# Fitting a nanobody to a THUMP domain

The target is the THUMP domain of a probable tRNA sulfurtransferase from Streptococcus mutans serotype c.

Target sequence: VPVAESLKQIFGIQAFSPSYKVEKSVPALEKAVQAIMVELHHEGLTFKISSKRSDHQFELDSRELNQVLGSAVFAVLPDIKAQMNHPNVNLKVEIREEAAYLSYEN

Starting nanobody (VHH): EVQLVESGGGVVQPGRSLRLSCAASGFLFRYFEMHWVRQAPGKGLEWIGNIWSSGLANYNPSLKSLVTISRDDSTNTLYLQMNSLRAEDTAIYYCARLVIGFDDYYEDSYWGKGTLVTVSS

Structure prediction before any mutation:
Amino acid sequence: VPVAESLKQIFGIQAFSPSYKVEKSVPALEKAVQAIMVELHHEGLTFKISSKRSDHQFELDSRELNQVLGSAVFAVLPDIKAQMNHPNVNLKVEIREEAAYLSYEN
Amino acid sequence: EVQLVESGGGVVQPGRSLRLSCAASGFLFRYFEMHWVRQAPGKGLEWIGNIWSSGLANYNPSLKSLVTISRDDSTNTLYLQMNSLRAEDTAIYYCARLVIGFDDYYEDSYWGKGTLVTVSS
């Protein structure tokens, strides 16, 4: 059982959002967003990638990362729709000094 | 500054092949999906295809048998191979880094100035 899932059961959903720790590299992030979006996808689902960096040494800025990761989702889900306002899934990506973290609310 | 510079256009005879190049700079090319688009005289833009960072390409079905898109990430270069050229393939060919699939506008699409291909006997 993932650690995030166990913590949700103890502290309740409103106080805790699951985070997926991912290697801080573009290829690893691409695979992670693809895996998450494939699992969540159903007809009509809309999504958005929202990136931010507390590590400003990362090789892509937040806008570039949004584009690159969004493109990766379309590569495996070519009929999915991106929606900047009120998406069904807002996949949040945070680049920190030690790793990257992905989260979403469904 | 993102820059895309196409080259390799010119006058070619029908039935011949031609390879276009696009030199990219100002961004980490290897991470971005790239596109080829053309515009024939007096016509609208026609999407030719894209190529993902992985190297997987997708094509406009009407052109699929005639074109191949490839990339060389070590030289930041995008390629378009065109075979069995016809007079109707006369167009300005653009390389582009596009944002596709958003409902809203997206201002981070970038286009080259294009290279002219004229197919004439």

The site on the target spans a helical surface (V26, E30, R63, E64, Q67, V68, S71, F74, A75), strand residues (K48, K81, A82, Q83) and loops (E59, L60, M84, N85). Numbering is sequential along each chain, with no antibody scheme applied.

Each candidate makes one change to the incumbent, the best design so far. All structures and outcomes here are computed predictions, untested by experiment.

## 1. R97Y

With R97Y, at the base of CDR3, the nanobody is predicted to bind far worse. Arginine only grazes target Q67, yet with tyrosine no reliable complex emerges. So light a contact does not explain the loss; R97 may help support the loop. The starting design remains the incumbent.

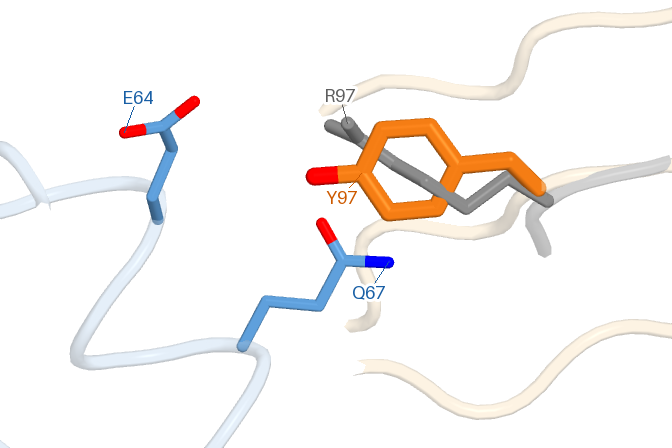
R97Y laid onto the earlier pose, with the old side chain gray, the new one orange and target E64 and Q67 blue. The close-ups each come from a single predicted structure, whose polar contacts are dashed; only those that persist from model to model count as bonds in the text.

## 2. L28H

L28H, in CDR1, leaves the modelled interaction about the same. Leucine rests against target E59 and L60. Histidine keeps both contacts and adds a hydrogen bond to the E59 backbone, a gain perhaps offset by the cost of pulling a polar ring out of water. L28 stays.

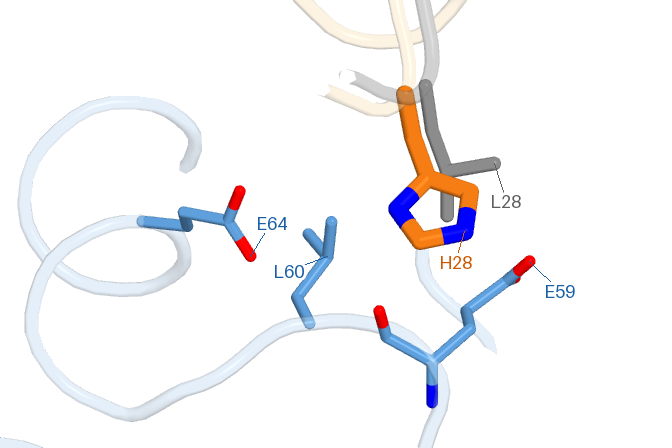
L28H beside target E59, L60 and E64.

## 3. F32M

The calculation strongly disfavors F32M, also in CDR1. The phenyl ring nestles among target L60, E64, Q67 and V68, while the methionine variant cannot be placed with confidence. A flexible chain probably fills this space less well than a flat ring.

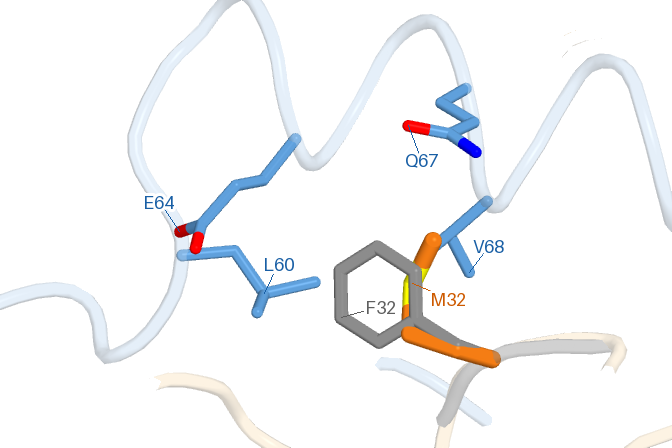
F32M laid onto the earlier pose, with target L60, E64, Q67 and V68.

## 4. F32L

F32L is expected to hurt badly. Leucine is hydrophobic too, but without the ring against target L60, E64, Q67 and V68, the binding geometry becomes uncertain. Greasiness alone seems insufficient, and F32 stays.

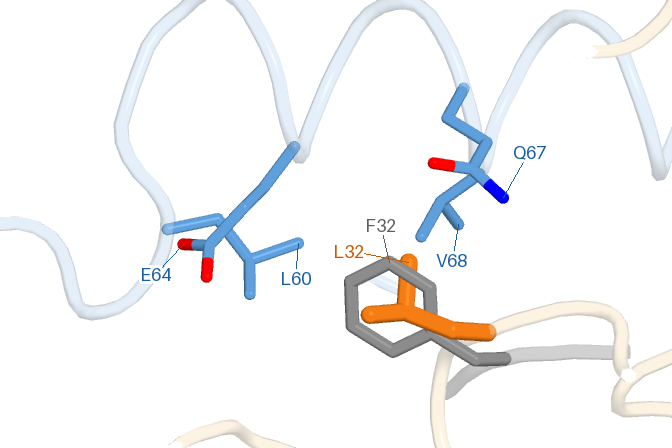
F32L among target L60, E64, Q67 and V68.

## 5. Y31M

Next door, Y31M makes the modelled interaction much weaker. Tyrosine lies against target V26, E59, L60 and V68 and hydrogen-bonds to E59. Methionine offers neither the ring nor the hydroxyl, and either loss could explain why no convincing complex appears.

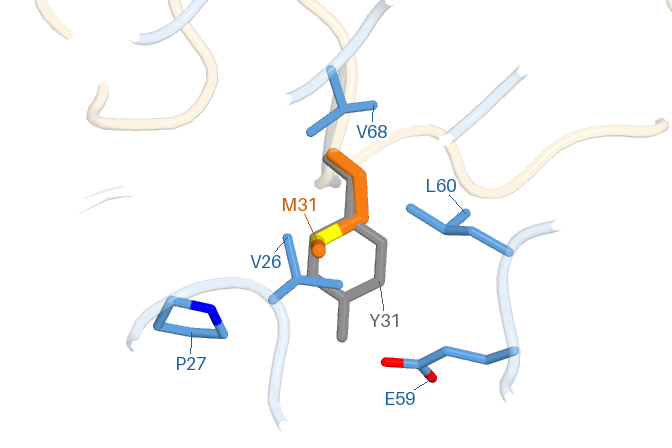
Y31M laid onto the earlier pose, with target V26, P27, E59, L60 and V68.

## 6. L28W

The L28W candidate is predicted to bind far worse. Leucine's fit against target E59 and L60 gives way to an uncertain pose. Since histidine is tolerated at this CDR1 position, tryptophan's greater bulk is a plausible cause.

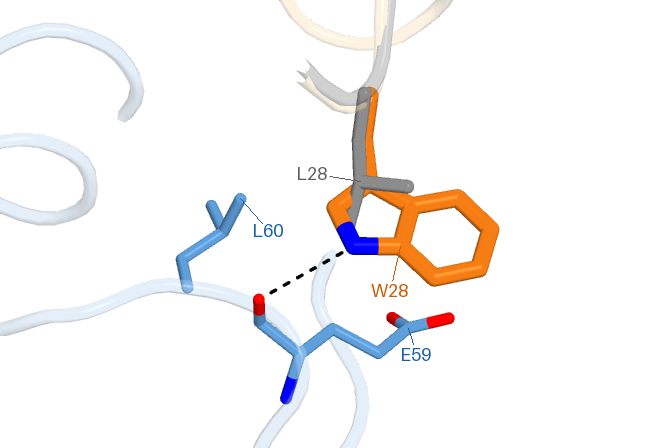
L28W next to target E59 and L60.

## 7. G101E

In CDR3, G101E is heavily disfavored by the calculation. Glycine makes a backbone-to-backbone hydrogen bond with target A82, whereas the glutamate variant has no dependable placement. A side chain may obstruct this close approach or restrict how the loop bends.

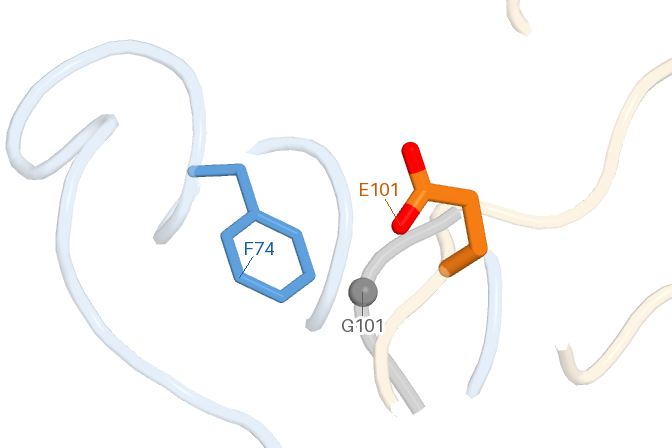
G101E near target F74.

## 8. F102Y

One residue along, F102Y is expected to help. Both rings sit against target A82 and M84, so the contacts do not explain the gain. Tyrosine's hydroxyl may suit a partly exposed spot while preserving aromatic packing. This candidate becomes the incumbent.

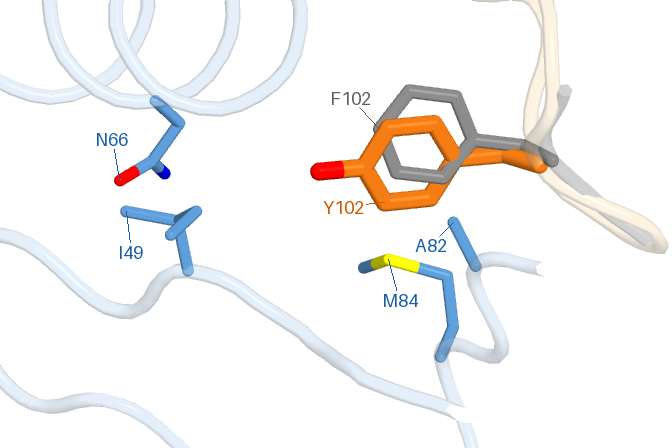
F102Y with target I49, N66, A82 and M84.

## 9. D108N

The modelled interaction gets weaker with D108N, late in CDR3. Aspartate forms a salt bridge with target R63, while neutral asparagine merely brushes R63 and Q67. The backbone bond between nanobody G101 and target A82 also disappears, suggesting that the charge pair helps position the loop. D108 stays.

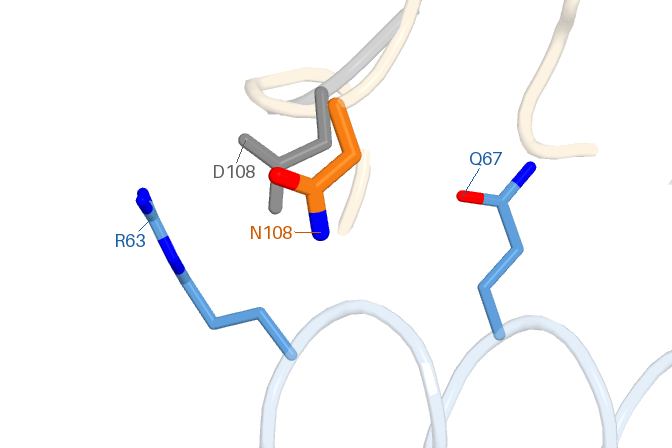
D108N beside target R63 and Q67.

## 10. W52F

With W52F, in CDR2, the nanobody is predicted to bind far better. Tryptophan covers target S71, F74 and A75; phenylalanine touches just the nonpolar F74 and A75. The smaller ring may seat more comfortably against the helix. W52F joins F102Y in the incumbent.

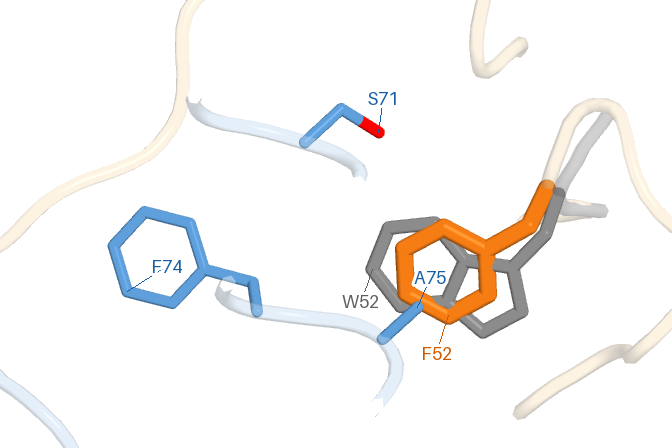
W52F against target S71, F74 and A75.

## 11. L98D

L98D, in CDR3, is expected to hurt severely. L98 has a backbone hydrogen bond to target Q67, which aspartate could in principle keep, yet the variant yields no trustworthy complex. The charge may disrupt the packing that shapes the loop.

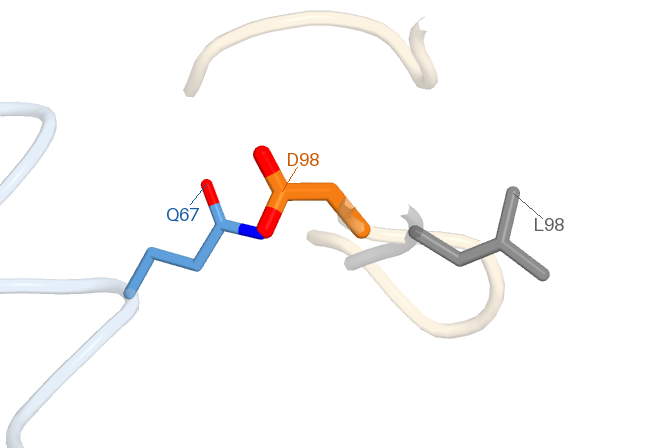
L98D laid onto the earlier pose, with target Q67.

## 12. I100E

Further into CDR3, I100E greatly weakens the modelled interaction. Isoleucine only skims target F74, and with glutamate the nanobody cannot be placed reliably. Little direct contact is at stake, so a negative charge beside that nonpolar ring may be the problem.

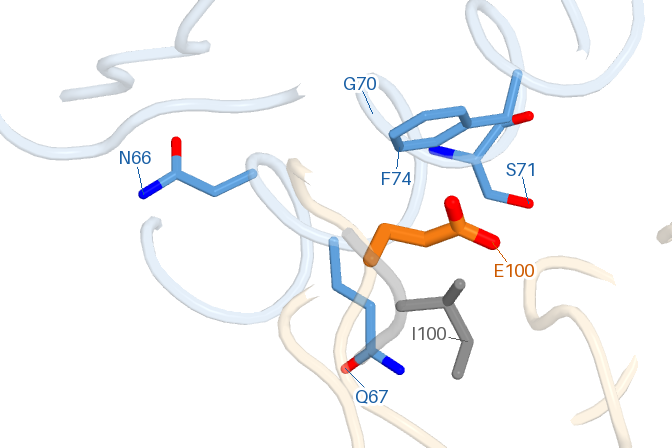
I100E laid onto the earlier pose, with target N66, Q67, G70, S71 and F74.

## 13. Y102W

The calculation is essentially indifferent to Y102W. In the current incumbent, this CDR3 tyrosine makes only slight contact with target A82. Tryptophan lies against both A82 and M84, but the added contact brings no clear predicted benefit. Y102 stays.

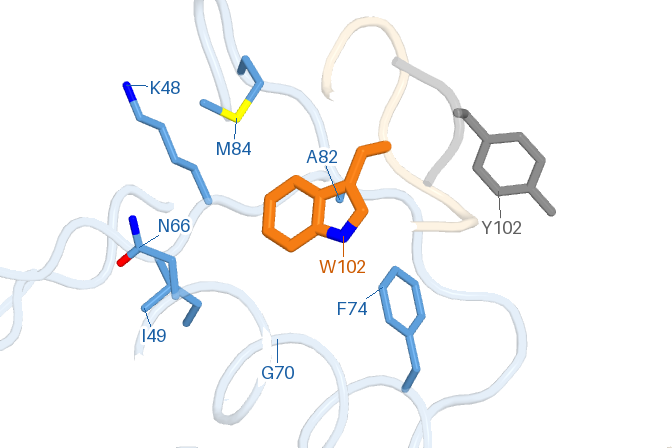
Y102W with the old binder laid onto the new pose, near target residues including F74, A82 and M84.

## 14. G101L

G101L is predicted to bind worse than the incumbent. Glycine here lightly touches target F74 and A82, whereas leucine presses against target G70 and F74. The new packing apparently fails to repay the loss of glycine's compactness or backbone freedom.

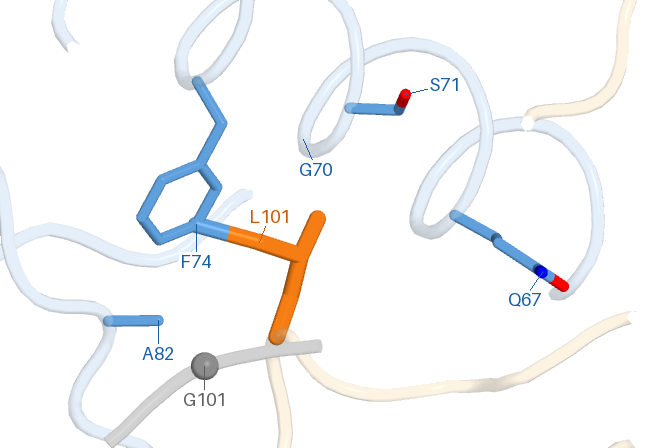
G101L among target Q67, G70, S71, F74 and A82.

## 15. I100Q

I100Q is favored by the calculation. Glutamine settles against target F74, which isoleucine hardly reaches. It is close to glutamate in size and shape, so the contrast with I100E points to charge as that candidate's likely problem. The incumbent now carries W52F, I100Q and F102Y.

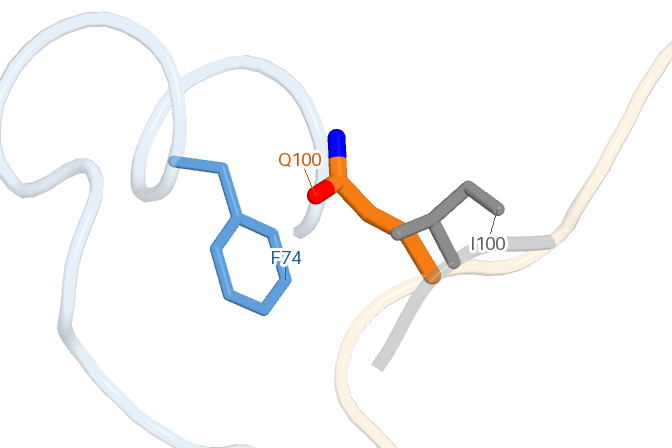
I100Q beside target F74.

## 16. G101K

The change G101K is expected to hurt. Lysine leans on target F74, but the backbone bond to target A82 is gone. Nanobody D104 also loses its packing against target M84 and its hydrogen bonds to the M84 and N85 backbone, suggesting a shift in CDR3. G101 stays.

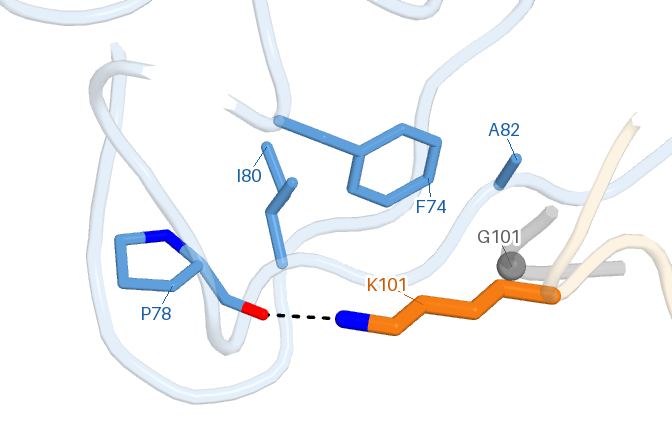
G101K with target F74, P78, I80 and A82.

## 17. F32R

Back in CDR1, F32R makes the modelled interaction far weaker. The ring's contacts with target L60, E64, Q67 and V68 give way to an unreliable pose. Arginine could conceivably pair with E64, but like methionine and leucine it lacks the aromatic ring this spot seems to prefer. The incumbent stands.

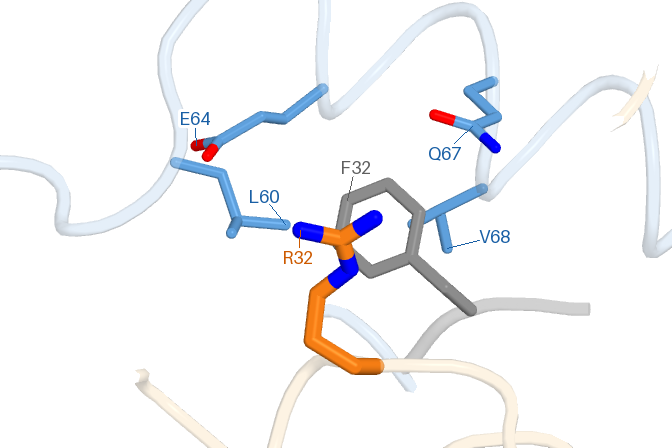
F32R among target L60, E64, Q67 and V68.

## The resulting design

The best design overall combines W52F, I100Q and F102Y. It is predicted to bind far better than the starting nanobody, and its interface is modelled with confidence.

Final sequence: EVQLVESGGGVVQPGRSLRLSCAASGFLFRYFEMHWVRQAPGKGLEWIGNIFSSGLANYNPSLKSLVTISRDDSTNTLYLQMNSLRAEDTAIYYCARLVQGYDDYYEDSYWGKGTLVTVSS

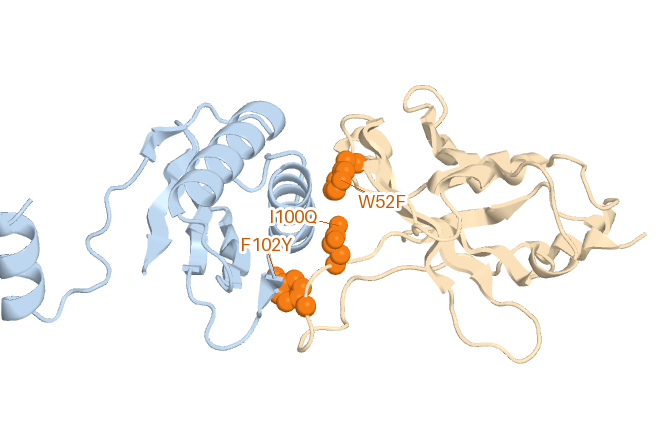
The final complex, with the target pale blue, the nanobody pale orange and the side chains changed by W52F, I100Q and F102Y as orange spheres.

## What this target wants from a binder

In CDR1, the predictions favor aromatic Y31 and F32 over target L60 and V68; every nonaromatic replacement tried is strongly disfavored. Position 28 accepts leucine or histidine, but not tryptophan. Nanobody R30 pairs with target E59, and nanobody E33 hydrogen-bonds to target S71, though no candidate tests either position.

Around target F74, the calculation prefers phenylalanine to tryptophan at nanobody position 52, and neutral glutamine at 100. Position 101 does best as glycine, whose backbone bonds to target A82. At 102, tyrosine or tryptophan suits the surface formed by target A82 and M84.

Polar CDR3 contacts complete the modelled interface: R97 hydrogen-bonds to target Q67, D104 engages target M84 and N85, and E107 and D108 form salt bridges with target R63. The predictions favor keeping R97 and the charge on D108, while avoiding acidic residues at 98, 100 and 101. They also caution against adding bulk simply to gain contact, which brings no clear benefit at 102 and is disfavored at 101.